The starting design is a nanobody that sits against bS16, a small ribosomal subunit protein from the PVC group of bacteria, using all three of its CDR loops.

Target: MVRIRLKRVGGKNEPRFRLVVADIRHQRDGNFIEEVGSYNPVKNERNIRMDRIEYWLSKGAKPSETVQSMINYARKQAGKTDAAAVQPKAEAEKKEEKKEEKKS

Starting nanobody: ELQLVESGGGLVQAGGSLTVSCAASGSGIYILIMGWSRQAPGKERELVAEIWMDGPIDYADTVKGRFTISRDNAKNTLYLQMNSLKPEDTAMYYCAAHAVPKDETEFYRYWGQGTQVTVSG

Co-folded model of the target and the binder:
Amino acid sequence: MVRIRLKRVGGKNEPRFRLVVADIRHQRDGNFIEEVGSYNPVKNERNIRMDRIEYWLSKGAKPSETVQSMINYARKQAGKTDAAAVQPKAEAEKKEEKKEEKKS
Amino acid sequence: ELQLVESGGGLVQAGGSLTVSCAASGSGIYILIMGWSRQAPGKERELVAEIWMDGPIDYADTVKGRFTISRDNAKNTLYLQMNSLKPEDTAMYYCAAHAVPKDETEFYRYWGQGTQVTVSG
């Protein structure tokens, strides 16, 4: 299973983060498939590659709860500049998450 | 280890206001996002609001314009000001955080025990 997660990469007193795509079966700390963004909250810098995130979501990658929050915010910002109607996604996405939640 | 303790819940009349707060305590942990979720009896838990340490805020559509989230980073305290309360706002309100221990690279989700908000019509 491929996941999208936020990873801390700065020193202990310097918060810097990378948005990475990784395979759960090969989860080693320095190893990931692709870096799809970066975030520096001290400098208010967000470099989110939504095109790469959407690609991996279309391939079934599962975002962490933290990454889901980043995606939701980024989509709202994009939706404000593009007011085209978007079909309601909530019911389909909720069903897929319910299947994932069945583990023990 | 991070502990989240909510307070400020209670009974309030419809149309009234209430502030709930969440104190975060713990050493050796970096908190990136704090937020509020709520769960009414027989319903799914739903996100109410989130605030990032550098300021961005996201509200559920059902509370936008009525609720205000804020965060005091120096005190690690989260606030939710709820105005124009309606009976459908009645729920257990949970504080949540997305945080990473300083000696780790992975984020964890932390939850408080919740505080009850009841809005009488």
């Amino acid at each position: 299973m491929v996941r999208i997660r936020l990873k801390r990469v700065g020193g202990k007193n310097e918060p810097r983060f990378r948005l990475v795509v990784a395979d759960i079966r090969h989860q080693r700390d320095g190893n990931f498939i692709e870096e799809v963004g970066s975030y520096n909250p001290v400098k208010n810098e967000r470099n989110i590659r939504m095109d790469r995130i959407e690609y991996w979501l279309s391939k079934g990658a599962k975002p962490s709860e933290t990454v889901q929050s980043m995606i939701n915010y980024a989509r709202k910002q994009a939706g404000k500049t593009d007011a085209a109607a978007v079909q309601p996604k909530a019911e389909a996405e909720k069903k897929e998450e319910k299947k994932e939640e069945k583990k023990s | 280890e991070l502990q989240l303790v909510e307070s400020g819940g209670g009974l309030v009349q419809a149309g009234g206001s209430l502030t709930v707060s969440c104190a975060a305590s713990g050493s050796g942990i970096y908190i990136l996002i704090m937020g509020w979720s709520r769960q009414a009896p027989g319903k799914e838990r739903e996100l109410v609001a989130e605030i990032w340490m550098d300021g961005p805020i996201d509200y559920a559509d059902t509370v936008k314009g009525r609720f205000t989230i804020s965060r005091d980073n120096a005190k690690n305290t989260l606030y939710l000001q709820m105005n124009s309360l309606k009976p459908e706002d009645t729920a257990m309100y949970y504080c949540a955080a997305h945080a990473v221990p300083k000696d780790e690279t992975e984020f964890y989700r932390y939850w408080g025990q919740g505080t009850q908000v009841t809005v009488s019509g």

Numbering runs sequentially along each chain rather than by an antibody scheme. CDR1 rests on target P15, F17 and Y39. CDR2 stretches from target Y39 and R46 to the helix bearing S69 through K76, while CDR3 meets a basic strand at R5 and R8 and reaches E65 and T66. All structures and binding effects here are computed estimates, still needing confirmation by experiment.

Following D54T, the complex is predicted to be less stable. This CDR2 aspartate hydrogen-bonds to target Y39 and forms a salt bridge with R46. The variant has no reliable pose, but neutral threonine cannot supply that charge pairing, a likely reason for the loss.

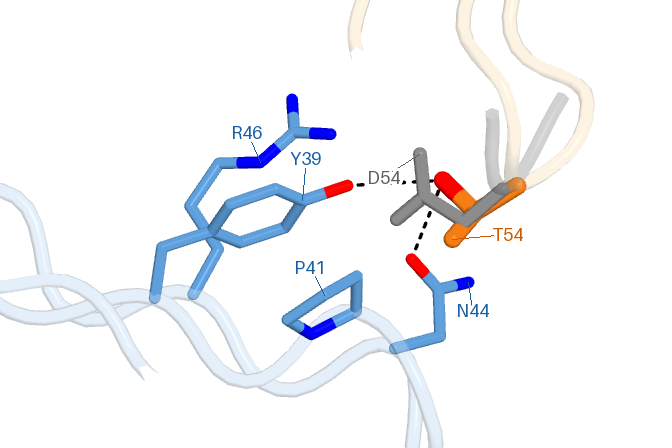
D54T beside target Y39 and R46, with the old side chain gray, the new one orange and target residues blue. The close-ups each come from a single predicted structure, whose polar contacts are dashed; some don't hold up in repeat predictions, and the text doesn't count them.

Carrying Y30G/D54T/E104G/T105D, the binder is expected to underperform the start. It again lacks D54, and also gives up the ring that lay on target P15 and F17. The model settles on no clear placement, leaving the CDR3 mutations impossible to judge.

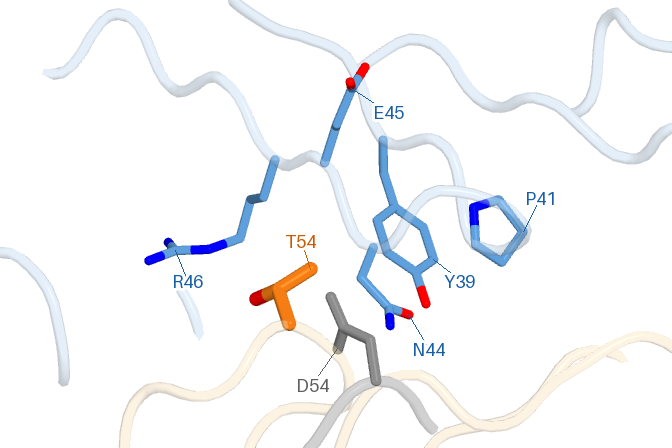
The D54T part of this variant, near target Y39, P41 and R46.

With T105D alone, predicted affinity rises. The threonine held target R8 through a backbone hydrogen bond. Aspartate keeps that bond, leans on target K7 and R8, and adds a salt bridge to R5, while binder E106 gains one to target R3. An acid suits this positively charged strand, and the variant becomes the working design.

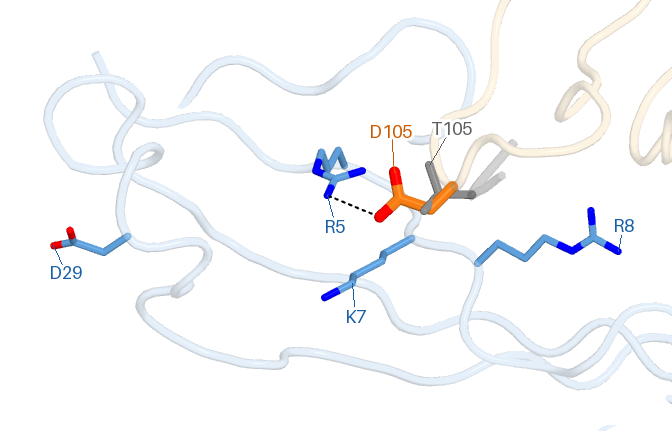
T105D alongside target R5, K7 and R8.

With D105S, modelled binding weakens. Serine preserves the backbone bond, but the pose shifts and both new salt bridges disappear. Since serine and threonine both trail aspartate, charge appears to matter more here than polarity alone.

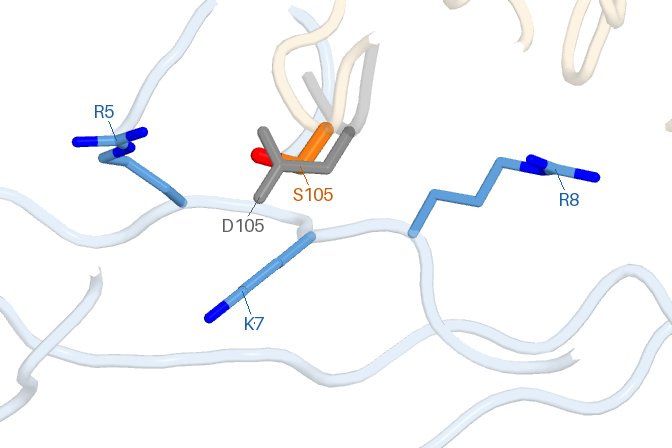
D105S facing target R5, K7 and R8.

Following I33L/W52L/D105Q/F107Y, the computed complex is far less stable. The mutations neutralize D105, shrink the tryptophan covering target R46, S69 and M70, and add a hydroxyl to the ring beside target L6 and F17. No dependable pose emerges to separate these effects.

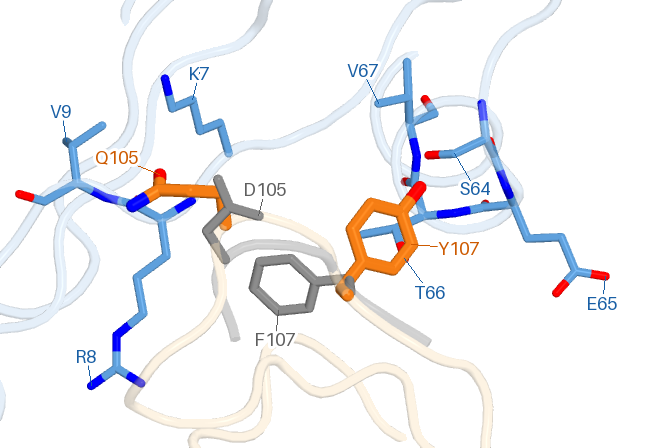
F107Y and D105Q laid onto the earlier pose, near target K7, R8 and T66.

With Y30K/L32Y/D54E/V100S included, the binder is predicted to fall far behind the working design. Y30, L32 and V100 had provided packing against target P15, F17, Y39 and R8. Glutamate keeps the charge at 54 but may be too long, though an uncertain pose makes that only a guess.

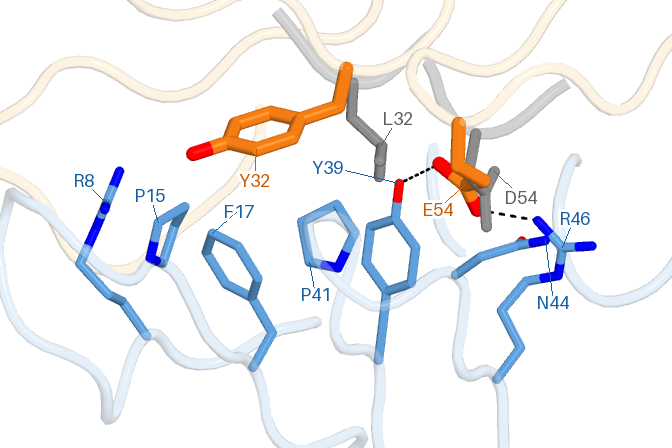
D54E and L32Y among target F17, Y39, P41 and R46.

With Y30L/K102D, computed affinity rises, and both mutations carry forward. Leucine covers target P15 and F17 as tyrosine did. Binder K102 had no lasting contact, whereas aspartate touches target K12. Trading a positive charge for a negative one plausibly helps near this basic surface, although either mutation could be responsible.

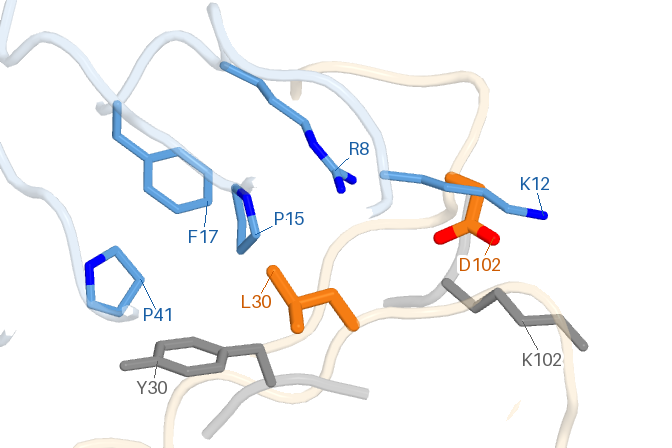
Y30L and K102D with target K12, P15 and F17.

With L32F/D54T/P56Y/D102A, predicted binding weakens sharply. Two acids go, including the partner of target R46, and bulky rings replace the residues resting on target Y39, P41 and Y73. Lost charge and crowding are both possible, but the model cannot place this variant reliably.

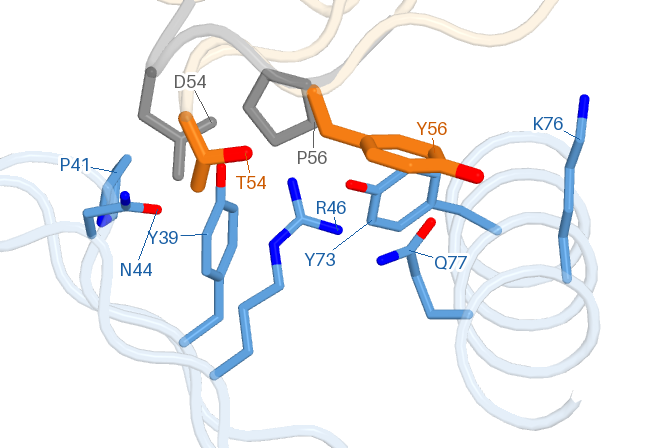
D54T and P56Y laid onto the earlier pose, beside target Y39, R46 and Y73.

Following M53V/D58T/Y59Q/F107P, the complex is predicted to be far more stable, making this the working design. Proline keeps contact with target L6 and T66 but leaves F17, which binder L32 now touches. Position 58 loses its salt bridge to target K76, and framework D61 gains one. Q59 retains a backbone bond to that lysine, while V53 only grazes the target. Proline may steady CDR3, but the gain belongs to the mutations as a group.

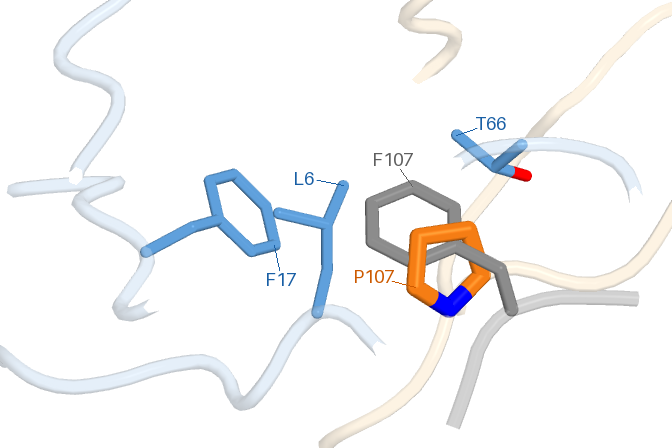
F107P next to target L6, F17 and T66.

With D54T in this new background, the binder is expected to trail the working design. Threonine hydrogen-bonds to target Y39 and N44, yet the R46 salt bridge is gone, as is binder P56's contact with that arginine. Hydrogen bonds apparently do not make up for the charge.

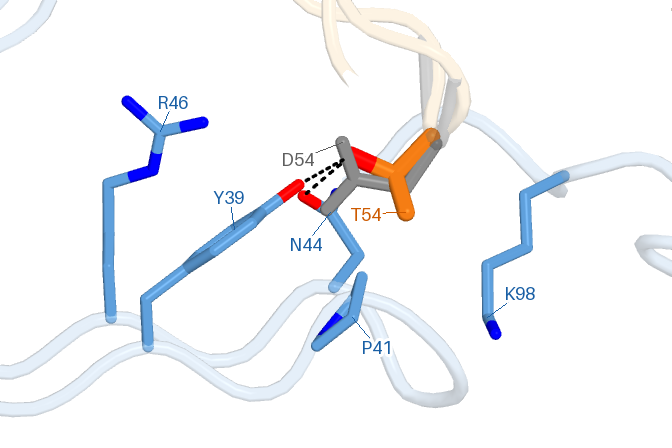
D54T near target Y39, N44 and R46, with the old binder laid onto the new pose.

With L32F/I33R/V100Y/D105N, predicted affinity falls steeply. L32 and V100, both against target F17, become larger aromatics, and asparagine cannot form D105's salt bridge to target R5. Without a trustworthy pose, the cause remains open.

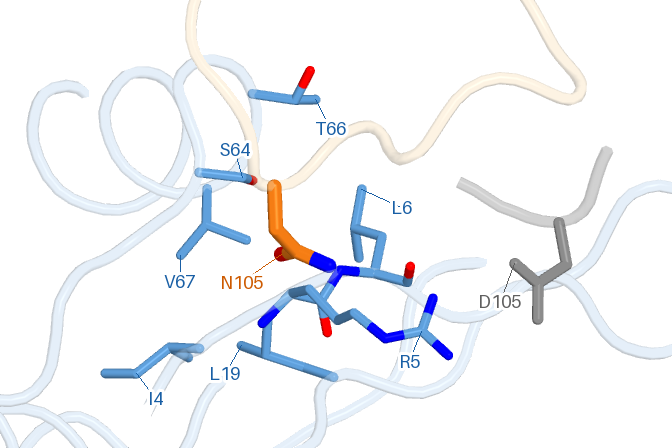
D105N laid onto the earlier pose, with target R5, L6 and T66.

With Q59E/R109K, modelled binding holds about steady, and the working design is kept. Position 59 binds target K76 through its backbone, which glutamate does too. Lysine, like arginine, forms a salt bridge with target E65.

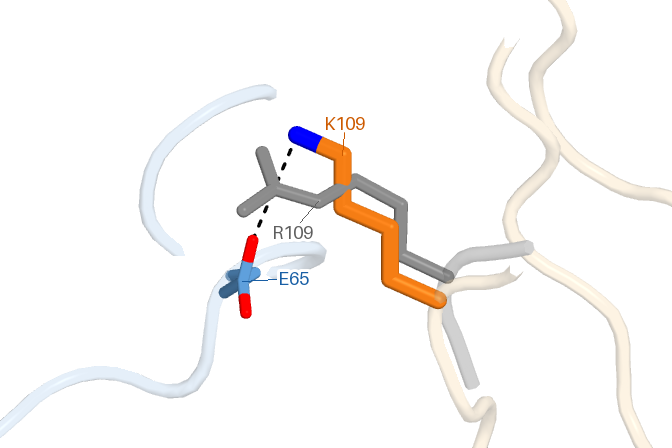
R109K opposite target E65.

Following W52Y/P56L, the modelled complex is much less stable. Tyrosine gains a hydrogen bond to the backbone of target S69 but leaves Y39, while leucine keeps proline's partners. Binder D54, though unchanged, loses target Y39 and P41, suggesting that the pair disturbs how CDR2 sits.

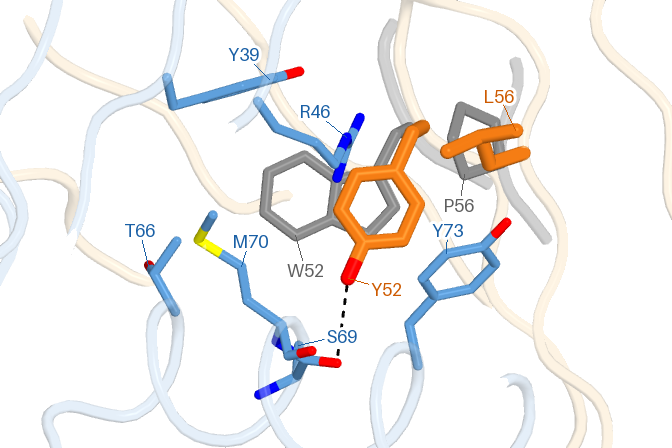
W52Y and P56L amid target Y39, R46, S69 and Y73.

As long as E50Q/E106W is included, the binder is expected to lag far behind the working design. Glutamine preserves the hydrogen bond to target S69. Tryptophan packs broadly, reaching target V20 and F32, but forfeits the salt bridges to R3 and R5, and binder D105 loses its own. Extra packing seems a poor trade for those charge pairs.

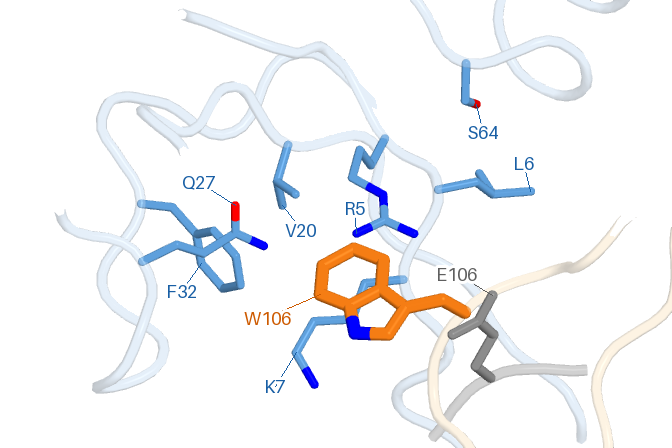
E106W against target R5, K7, V20 and F32.

With P56F/E106M, computed affinity drops sharply. Methionine surrenders the same E106 salt bridges and merely brushes target L6. Phenylalanine exchanges target R46 for Q77, and binder D54 again loses target Y39 and P41, so both loops give up contacts.

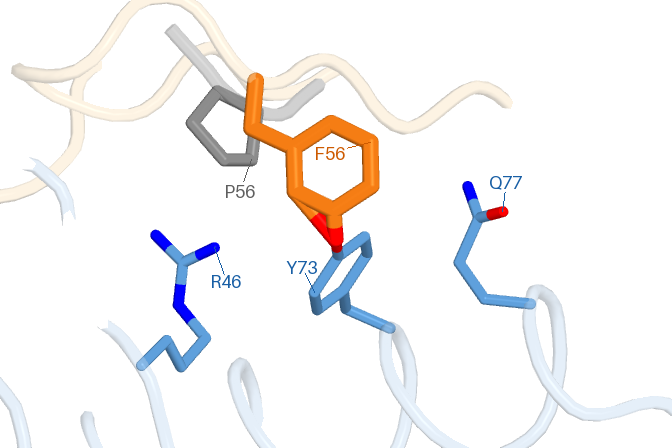
P56F near target R46, Y73 and Q77.

With L30Y/V53G/T58D/D102A, predicted binding is much weaker. Aspartate at 58 recovers its salt bridge to target K76, but tyrosine at 30 moves off target F17, and binder D54 parts from target Y39 and P41. Glycine next to D54 may loosen the loop, though its effect is not isolated.

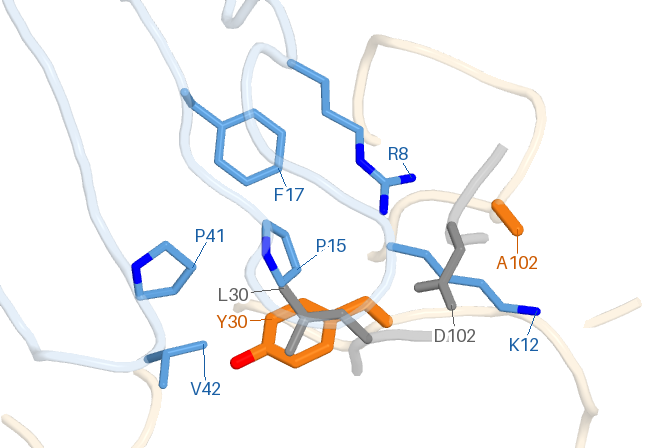
L30Y and D102A with target R8, P15, F17 and P41.

Following D54I/P56W, the complex is computed to be far less stable. Both new side chains touch much the same target residues as before, but isoleucine can neither hydrogen-bond to target Y39 nor pair with R46. Binder W52 also loses that arginine. Filling the space appears insufficient.

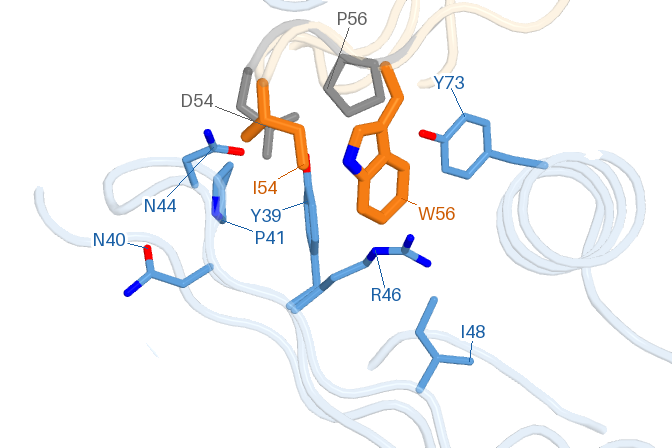
D54I and P56W near target Y39, R46 and Y73, with the old binder laid onto the new pose.

With W52F, the binder is predicted to track the working design closely, and tryptophan stays. Phenylalanine lets go of target Y39 and R46 but still covers S69 and M70, suggesting that packing against the helix is this position's main job.

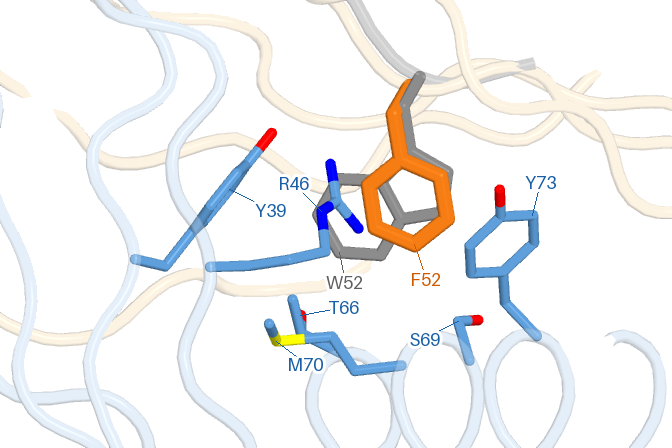
W52F beside target Y39, R46, S69 and M70.

The best design overall carries Y30L/M53V/D58T/Y59Q/K102D/T105D/F107P. It has a confidently modelled interface and is predicted to bind far better than the start.

Final nanobody: ELQLVESGGGLVQAGGSLTVSCAASGSGILILIMGWSRQAPGKERELVAEIWVDGPITQADTVKGRFTISRDNAKNTLYLQMNSLKPEDTAMYYCAAHAVPDDEDEPYRYWGQGTQVTVSG

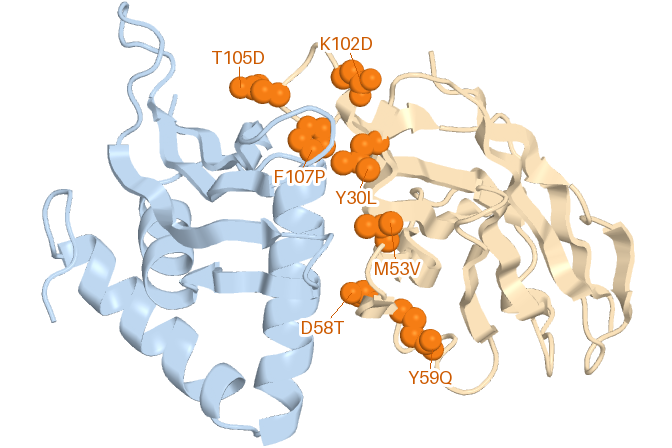
The final complex, with the target pale blue, the binder pale orange and side chains that differ from the start as orange spheres.

Against this target, the predictions favor acids placed opposite its arginines: binder D54 at target R46 and Y39, and binder D105 and E106 at target R5 and R3. Single mutations support the two aspartates, while the case for E106 rests on paired changes.

Around those anchors, they favor leucines at 30 and 32 and valine at 100 near target F17, prolines at 56 and 107, and valine and threonine at 53 and 58, all judged only in combinations. Position 52 accepts tryptophan or phenylalanine, and 109 accepts arginine or lysine opposite target E65. The changes to avoid, by these predictions, are replacing the anchoring acids with neutral residues, even ones that pack more broadly, and altering CDR2 in ways that pull D54 away from target Y39.